# Mutations in a nanobody against Thioredoxin 2

The target was Thioredoxin 2 from Pseudomonadota, possibly a single domain of the full protein. The binder was a nanobody. All structures and binding outcomes here were computed, none measured.

Target sequence: MDTLRQIVCTGCGVANRIAAGKDTTAARCGQCHTLLVTGAPVDVDDTAFANHLKHTKGPVLVDVWAPWCGPCRTMAPHFAQAARDFAGQAVFLKLDADRNGAPARLGVRGIPALILFNDGNEIARQAGVMTSAAVGAWIRSSLPSATSRTQP

Starting binder sequence: QVQLQESGGGLVQAGGSLRLSCAASGSTIYDAAMGWYRQAPGKEREFVATIGRERFRIYADSVKGRFTISRDNAKNTVYLQMNSLKPEDTAVYYCAVIQGYDFDDLSSVDYWGQGTQVTVSS

A model of the two together, with the target as the first chain:
């Protein structure tokens, strides 16, 4: 998978373009100077979610969850590990379905739900708990122009 | 653990309204997702509506706009307001505690109520 070249700062919400050849994982926001890639899922509300979809060039994966959802708690460490594994290659968001309206607008009928967007467009979704390995395989198989890579 | 007891069912003419209640005992439902399901004679039990703690609401397409799920955590109770009732709504209605996986999948339900009959005459 290619590294991201346009991503939203999780600290201030400003979109940042990362120059060709620059290490995406070392890049800092031009506005607030925080690291653009943290290797961790980002908790977002409806506004931040929409901002990430609008301005991220490349894959964005959202975990739709709620605090009362037992299986969602089981998913959380797998989602976090996948976020580490794909640092700089995909954005990982957590969206609380009990505090936000976007899950209903997306037609989510069960949680946890993983929804994969590419360039702001939904390209795949899966319901239920997935291991980090399953999440990674699912991301690679779902991207329309996936680059061939030697598997570990 | 938790026991669920539905009430408010009965016979109603098409176009009428009913309000179902589901009283929980043995545990608080404050931190749980709750739902209503129904089973018509000879059919599989099906999802009607679910409610989270705050904003989360999902309705089956067949009831959307006519049914409203609500909760009163102080009374440990969930409600289903059913308006514009149709003969097709005739079923036993069950209250449920839900784990939040796939609400159309009955394995998502941790606990079932005993059910209350709703009969809608034409």
């Amino acid at each position: 998978m290619d590294t991201l070249r346009q991503i939203v700062c999780t600290g201030c919400g400003v979109a940042n373009r990362i120059a060709a050849g620059k290490d995406t994982t070392a890049a800092r926001c031009g506005q607030c100077h925080t690291l653009l890639v943290t290797g961790a899922p980002v908790d977002v509300d409806d506004t931040a979610f929409a901002n990430h979809l609008k301005h991220t060039k490349g894959p964005v994966l959202v975990d739709v969850w709620a605090p009362w959802c037992g299986p969602c708690r089981t998913m959380a460490p797998h989602f976090a590990q996948a976020a580490r594994d794909f640092a700089g290659q995909a954005v990982f968001l957590k969206l609380d379905a009990d505090r936000n309206g976007a899950p209903a607008r997306l037609g989510v009928r069960g949680i946890p739900a993983l929804i994969l967007f590419n360039d702001g467009n939904e390209i795949a979704r899966q319901a239920g708990v997935m291991t980090s390995a399953a999440v990674g395989a699912w991301i690679r198989s779902s991207l329309p122009s996936a680059t061939s890579r030697t598997q570990p | 653990q938790v026991q669920l007891q539905e009430s408010g069912g009965g016979l109603v003419q098409a176009g009428g309204s009913l309000r179902l209640s589901c009283a929980a005992s043995g545990s608080t439902i404050y931190d749980a997702a709750m739902g209503w399901y129904r089973q018509a004679p000879g059919k599989e039990r099906e999802f009607v509506a679910t409610i989270g703690r705050e904003r989360f609401r999902i309705y089956a397409d067949s009831v959307k706009g006519r049914f409203t799920i609500s909760r009163d955590n102080a009374k440990n109770t969930v409600y289903l307001q059913m308006n514009s009732l149709k003969p097709e709504d005739t079923a036993v209605y069950y209250c449920a505690v839900i784990q939040g996986y796939d609400f159309d999948d009955l394995s998502s339900v941790d606990y079932w109520g005993q059910g209350t009959q709703v009969t809608v005459s034409s």

## The site and the starting interface

Residues were numbered sequentially along each chain. The nanobody was modelled over target loops containing W68 and C69, A97 to N100, and V108 to I111, with helical residues G70, P71 and G101 nearby. W68 and C69 belong to the WCGPC active-site motif typical of thioredoxins.

In the starting binder, A33 in the first binding loop lay against target W68. The second loop ran along D98: R53, E54, R55 and F56 all bonded to it through their backbones, while the R55 side chain also formed a salt bridge with D46. F56 covered W68 and A97, and I58 met R109. In the third loop, Y101 paired with I111 backbone to backbone, F103 covered R109 and G110, and D104 formed a salt bridge with R109.

## A33Q/R55S/Y59F

Binding to the target after A33Q/R55S/Y59F was predicted to be greatly reduced, so the starting binder remained the working design. A33 had rested on W68, R55 had held D46 and the D98 to N100 stretch, and Y59 had only grazed R109. The mutant had no reliable modelled placement, leaving its new contacts unknown. One plausible cost was serine's small side chain, which offered much less surface to the D98 loop than arginine.

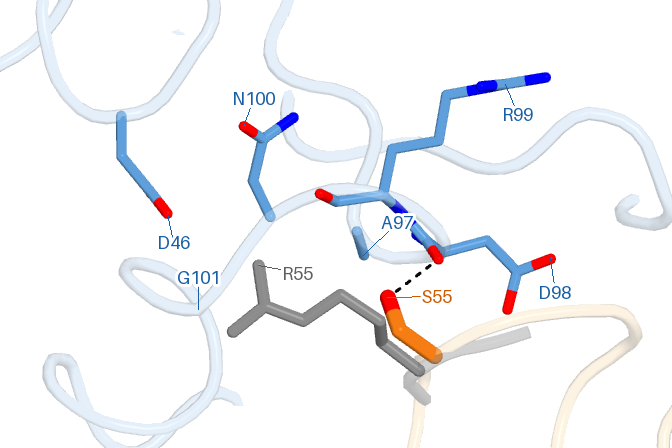
Close-up of R55S near target residues D46, D98, R99 and N100, with the old side chain in gray, the new one in orange and the target's residues in blue. Each close-up shows one of several predicted models, with close polar atoms joined by dashes; the discussion ignores those that don't recur across predictions.

## Y101S/D102W

Y101S/D102W on the binder was predicted to leave binding about level with the working design, and it was not adopted. Y101 had paired with the backbone of I111 and lain against A127 and G128; S101 kept only slight contacts around P71 and G110 to P112. D102 had skimmed R109 and G110, whereas W102 settled against A127. The large aromatic surface of tryptophan may have made up for contact lost at position 101.

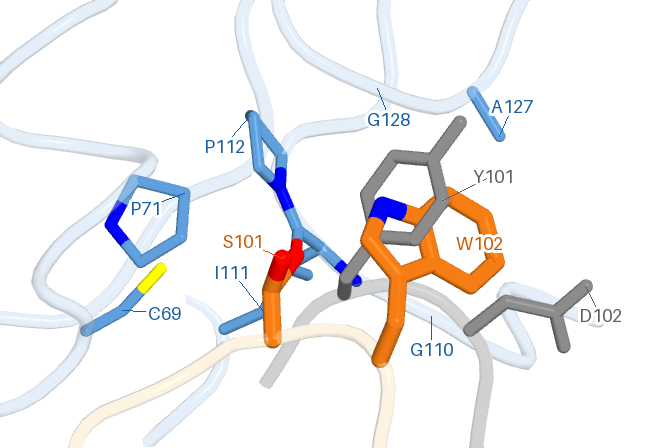
Close-up of Y101S and D102W near target residues P71, I111, A127 and G128.

## G52E/Y101W

In comparison to the working design, the binder carrying G52E/Y101W was predicted to show a large loss of affinity for the target. The working design was kept. G52 had sat close to W68 and D98 with little direct contact, and Y101 had bonded to I111. No trustworthy pose emerged for the mutant, so neither new side chain could be assigned contacts. Glutamate would have brought both bulk and negative charge toward D98, a plausible source of trouble, though Y101W may have contributed.

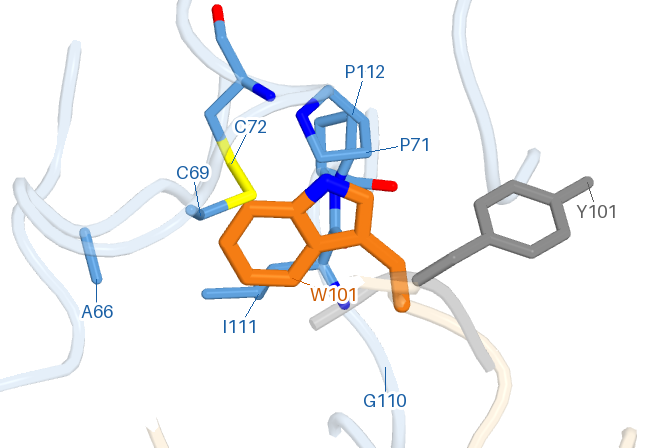
Close-up of Y101W, laid onto the earlier design's pose, near target residues C69, P71, G110 and I111.

## R53G/E54D

The complex between the target and the R53G/E54D mutant was predicted to bind less tightly than the working design, which stayed in place. G53 preserved the backbone hydrogen bond to D98 that R53 had made. D54 also stayed bonded to D98, now backbone to backbone, but lost the side-chain packing E54 had provided. Nearby, F56 lost its packing on D98 as well. Two shorter side chains probably left less surface against this part of the target.

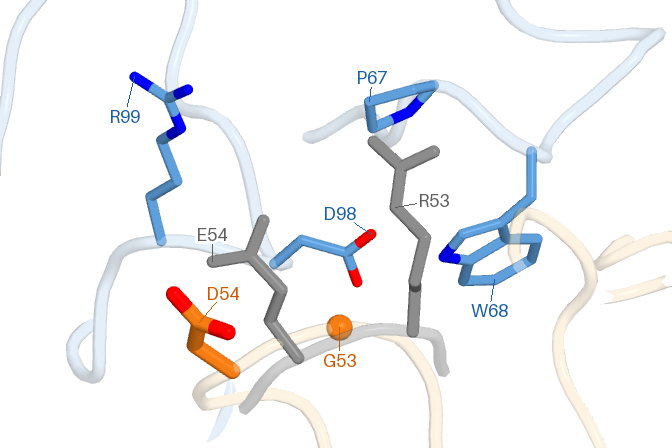
Close-up of R53G and E54D near target residues P67, W68, D98 and R99.

## R53M/Y59F

Binding to the target after R53M/Y59F was predicted to be improved, and this mutant became the working design. M53 kept the backbone hydrogen bond to D98 and added packing on W68, which R53 had not shown. F59 grazed R109 much as Y59 had. A flexible, nonpolar methionine suits the aromatic face of W68, which may account for the gain, although the two mutations were not tested apart.

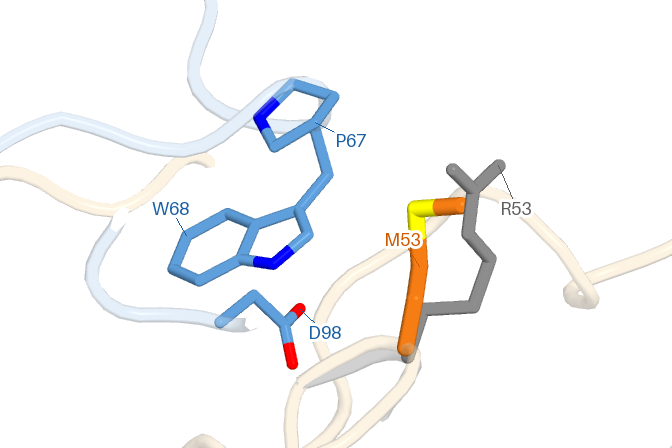
Close-up of R53M near target residues P67, W68 and D98.

## R55Y/F103D

R55Y/F103D on the binder was predicted to weaken binding greatly versus the working design, and it was not carried forward. R55 had combined its D46 salt bridge with backbone bonds to D98 and packing along D98 to N100, while F103 had covered R109 and G110. The mutant's position on the target could not be modelled dependably. Aspartate's charge could in principle have attracted R109, but it gave up the broad aromatic surface of phenylalanine, a likely cost.

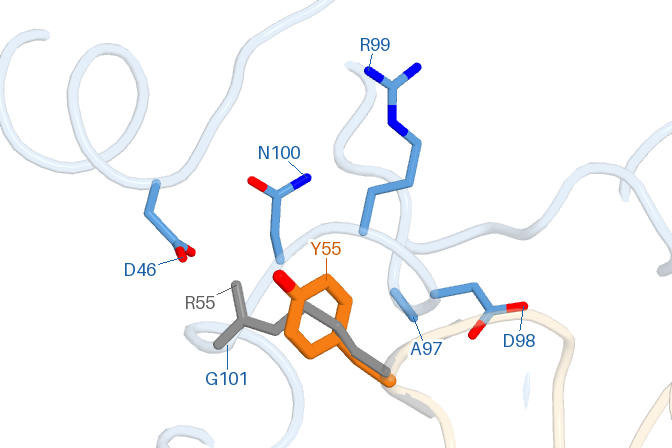
Close-up of R55Y near target residues D46, D98, R99 and N100.

## R55S/F56L

In comparison to the working design, the binder carrying R55S/F56L was predicted to show a loss of affinity for the target, and it was set aside. S55 kept its backbone bonds to D98 and used its side chain to bond with the backbones of D98 and R99. It lost the D46 salt bridge and the packing across D98 to N100. L56 retained F56's contacts with W68, A97 and D98. Around R109, F47 and the F103 backbone gained contacts while I58 lost its packing. The missing surface at position 55 may have outweighed serine's new hydrogen bonds.

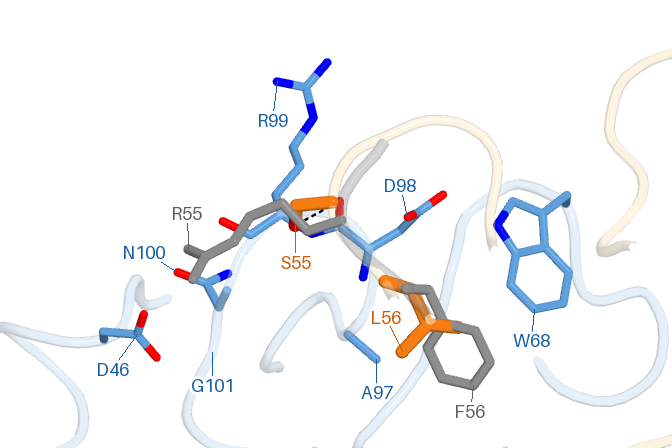
Close-up of R55S and F56L near target residues D46, W68, D98, R99 and N100.

## A33L/F103K

The complex between the target and the A33L/F103K mutant was predicted to bind less tightly than the working design, which was retained. L33 still lay against W68, as A33 had. F103's packing on R109 and G110 gave way to a lysine near R109, placing two positive charges close together. Binder residues M53, E54 and Y101 gained contacts with P67, R99 and W68 respectively, but R55, F56 and I58 each lost one. Charge repulsion at R109 was a plausible reason for the decline.

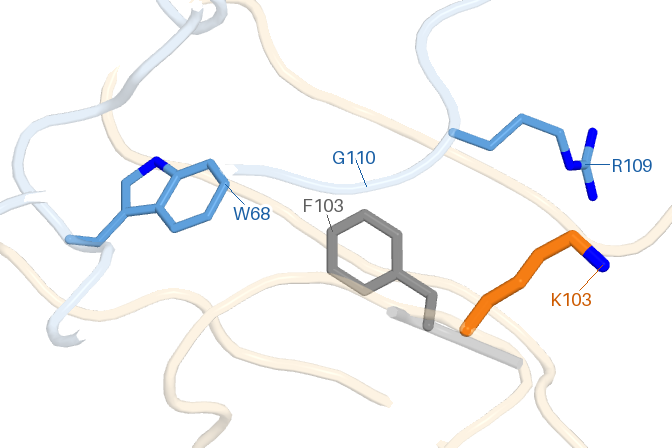
Close-up of F103K near target residues W68, R109 and G110.

## R55L/Y101T

Binding to the target after R55L/Y101T was predicted to be essentially unchanged, and the working design was not replaced. L55 lost arginine's salt bridge with D46 and side-chain bond to the R99 backbone, yet kept the backbone bonds to D98 and the packing along D98 to N100. T101 exchanged the backbone pairing with I111 for a side-chain bond to that residue's backbone, and packed on C69 and I111. Meanwhile, F103 lost its packing on R109 and G110, and D104 its salt bridge with R109. The contacts did not show how these changes balanced out.

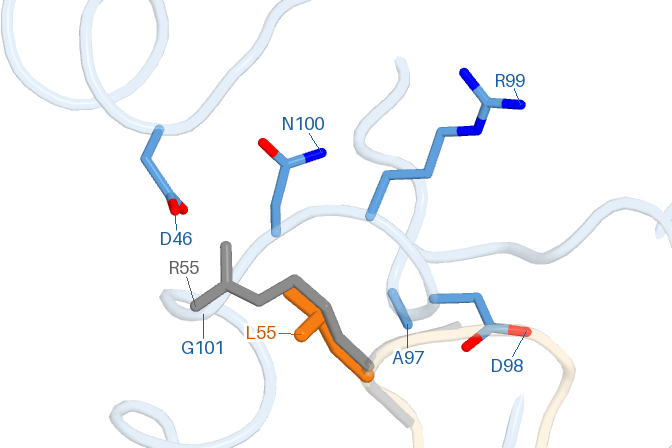
Close-up of R55L near target residues D46, D98, R99 and N100.

## R55I/Y101G

R55I/Y101G on the binder was predicted to strengthen binding versus the working design, and it became the new working design. Like leucine, I55 gave up the D46 salt bridge but kept the D98 backbone bonds and the packing on D98, R99 and N100. G101 retained the backbone pairing with I111 while losing tyrosine's contact with G128. F47 now packed on R109, and F103 formed a backbone pair with the same residue. Keeping nonpolar surface at position 55 probably helped, but the pair did not reveal each mutation's share.

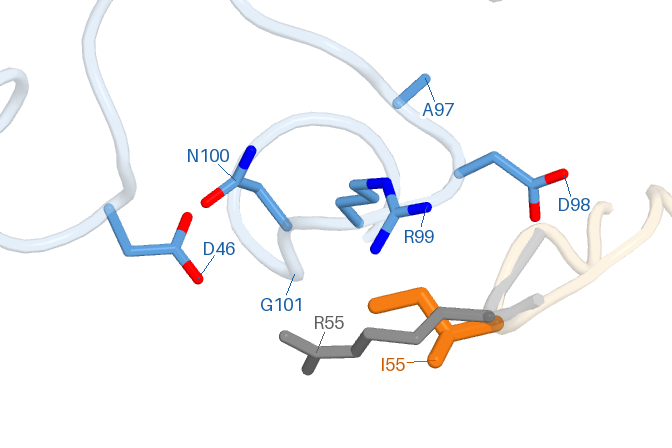
Close-up of R55I near target residues D46, D98, R99 and N100.

## F56Y/G101A

In comparison to the working design, the binder carrying F56Y/G101A was predicted to show a large loss of affinity for the target, and it was dropped. Y56 kept every contact F56 had made with W68, A97 and D98, and its side chain added a hydrogen bond to the backbone of V108. A101 preserved glycine's backbone pairing with I111. The contacts therefore did not explain the loss: on paper, the interface had gained a bond and lost nothing.

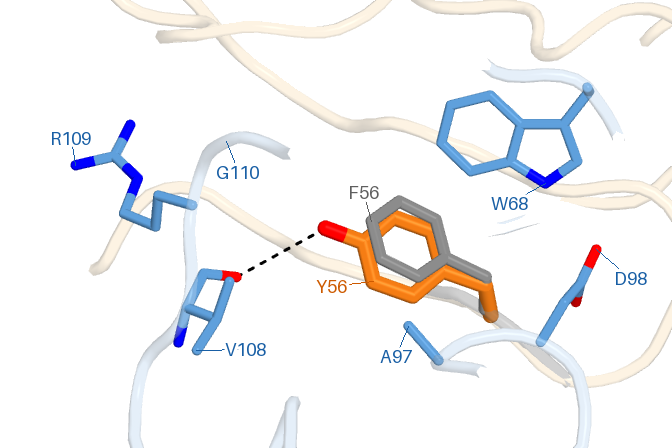
Close-up of F56Y near target residues W68, A97, D98 and V108.

## F56L/Q99N

The complex between the target and the F56L/Q99N mutant was predicted to bind about as tightly as the working design, which was left unchanged. L56 reproduced phenylalanine's packing on W68, A97 and D98 and its backbone bond to D98. N99 kept the backbone pairing that Q99 had made with G70 and added a side-chain bond to the same backbone. F103 also reached W68. Leucine evidently offered enough nonpolar surface to preserve the modelled contacts, but the extra ones brought no clear predicted benefit.

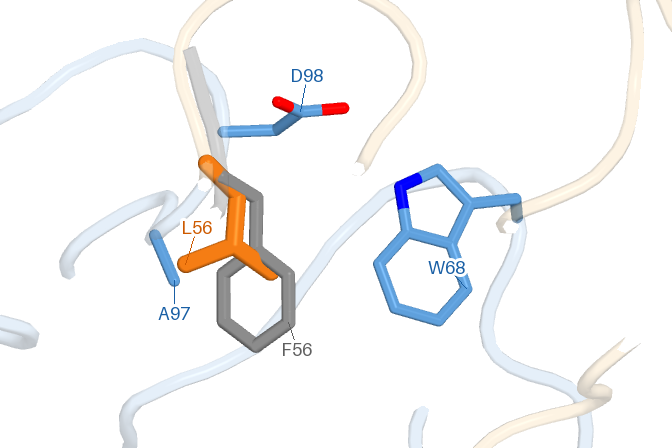
Close-up of F56L near target residues W68, A97 and D98.

## F56L/D104T/D105K

Binding to the target after F56L/D104T/D105K was predicted to be improved, and this mutant became the working design. L56 kept its hold on W68 and D98 but no longer packed on A97. T104 replaced aspartate's salt bridge with packing on R109, while position 105 had no steady target contact before or after. F103 spread onto W68 and I111, and F59 gained a backbone bond to R109; F47 lost its packing there. The wider aromatic contact from F103 may have offset the lost salt bridge, but no single mutation could be credited.

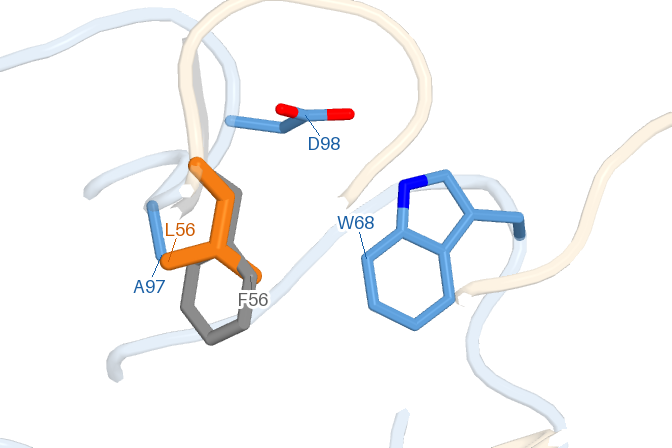
Close-up of F56L, as modelled in this mutant, near target residues W68, A97 and D98.

## A32W/T104L

A32W/T104L on the binder was predicted to weaken binding versus the working design, and it was not adopted. A32 had touched W68 only slightly, and W32 found no steady contact with the target despite its much larger aromatic side chain. L104 packed on R109 just as T104 had. These small differences did not explain the loss, beyond suggesting that added bulk at position 32 went unused.

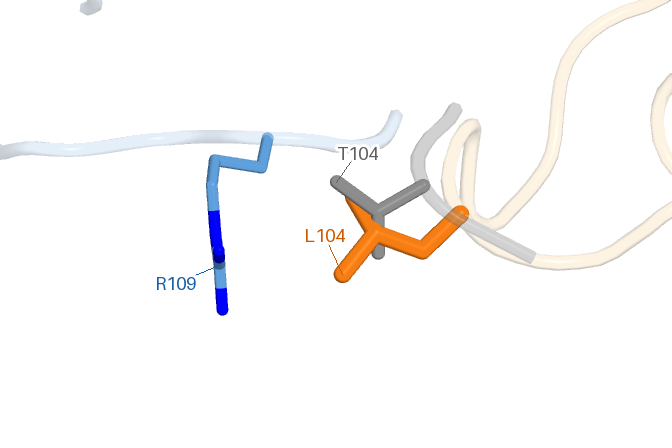
Close-up of T104L near target residue R109.

## I55L/F103G

In comparison to the working design, the binder carrying I55L/F103G was predicted to show a large loss of affinity for the target, and the working design stood. I55 had bonded to D98 and packed along D98 to N100. F103 had touched W68, R109, G110 and I111 and paired with the R109 backbone. The mutant could not be placed with any assurance. Glycine removed the entire aromatic side chain from the centre of that cluster, a probable cause; leucine's part remained unclear.

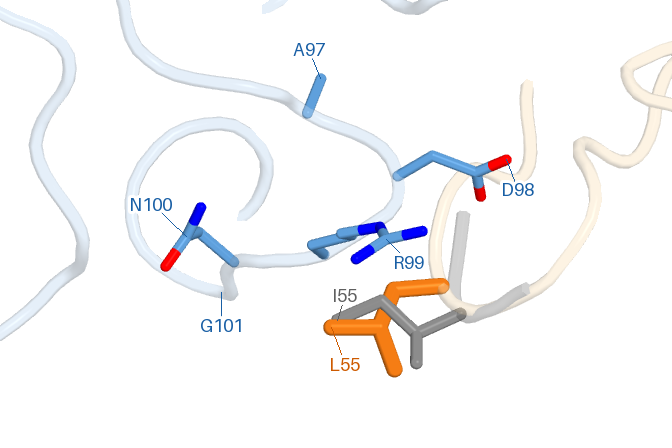
Close-up of I55L near target residues A97, D98, R99 and N100.

## G52N/I55D/L56M

The complex between the target and the G52N/I55D/L56M mutant was predicted to bind far less tightly than the working design, which was kept. G52 had lain near W68 and D98, I55 had packed along D98 to N100, and L56 had covered W68 and D98. With no dependable pose for the mutant, the fate of these contacts was unknown. Aspartate at position 55 would have replaced nonpolar surface with a negative charge near D98, where repulsion was likely.

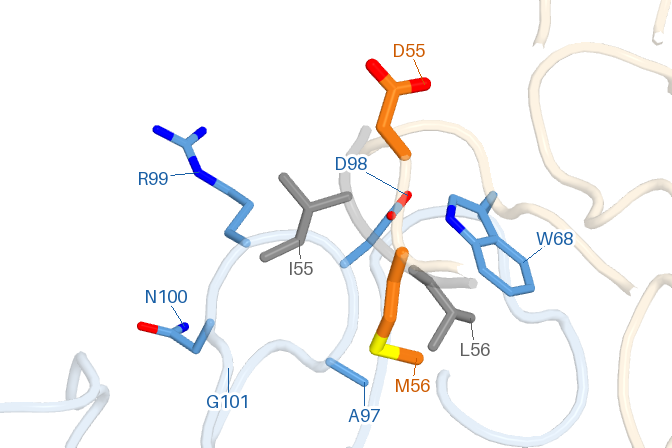
Close-up of I55D and L56M, laid onto the earlier design's pose, near target residues W68, D98, R99 and N100.

## I55V/G101Y

Binding to the target after I55V/G101Y was predicted to be greatly reduced, so the mutant was rejected. V55 kept the backbone bonds to D98 and packing on D98 and R99, but no longer reached N100. Y101 held the backbone pairing with I111 and added contacts with P71 and G128. Elsewhere, F59 lost its backbone bond to R109 and T104 its packing there. Valine's smaller side chain may explain the lost N100 contact, but hardly the full size of the drop.

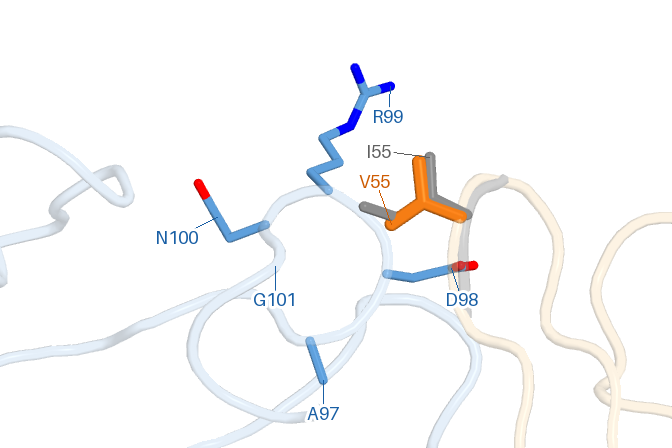
Close-up of I55V near target residues D98, R99 and N100.

## D31L/G101P

D31L/G101P on the binder was predicted to weaken binding greatly versus the working design, which was retained. L31 brushed W68 as lightly as D31 had. P101 kept the backbone pairing with I111 and packed on G128, but nearby Q99 lost its backbone pairing with G70. Proline is more rigid than glycine, so it may have disturbed the third loop, although the contacts did not separate its effect from that of D31L.

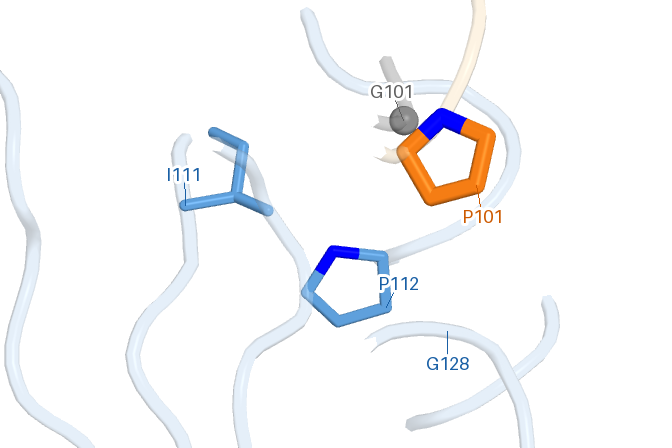
Close-up of G101P near target residues I111, P112 and G128.

## The final design

The best design overall was the F56L/D104T/D105K mutant, which also carried R53M, R55I, Y59F and Y101G from earlier rounds. Its binding was predicted to be far better than that of the starting binder, with a well-defined modelled interface.

Final binder sequence: QVQLQESGGGLVQAGGSLRLSCAASGSTIYDAAMGWYRQAPGKEREFVATIGMEILRIFADSVKGRFTISRDNAKNTVYLQMNSLKPEDTAVYYCAVIQGGDFTKLSSVDYWGQGTQVTVSS

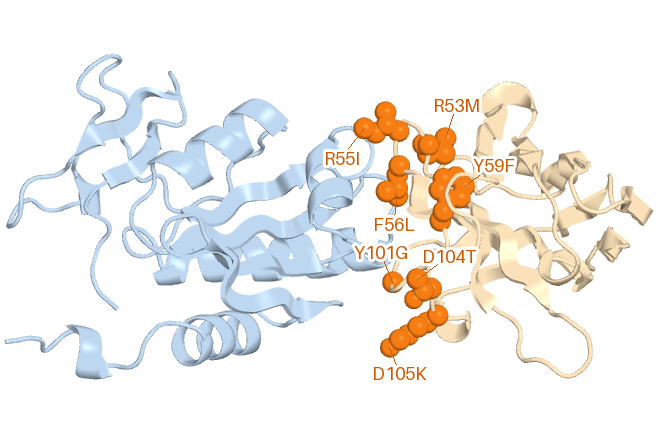
The whole final complex, with the target in pale blue, the binder in pale orange and the side chains that differ from the start shown as orange spheres.

## What this target wanted from a binder

The predictions favored a second loop that lay along D98 with its backbone and covered the surroundings with mostly nonpolar side chains. Position 53 favored methionine, which reached W68. Position 55 favored isoleucine, which packed along D98 to N100; the D46 salt bridge proved dispensable in the model. Serine, tyrosine and aspartate there appeared only in weaker mutants, always with other mutations. Leucine at position 56 sufficed to cover W68 and D98.

In the third loop, the predictions favored phenylalanine at position 103, against W68 and the R109 to I111 stretch. Aspartate, lysine and glycine there all accompanied losses. Glycine at position 101 suited the later designs, whose alanine, tyrosine and proline variants all fared much worse, but the starting binder had tolerated serine there. Threonine at position 104 could rest on R109 in place of a salt bridge.

The patterns to avoid were negative charge facing D98, positive charge facing R109, and substitution of the glycine at position 52. Because every mutant combined mutations, these remained predicted tendencies rather than isolated effects.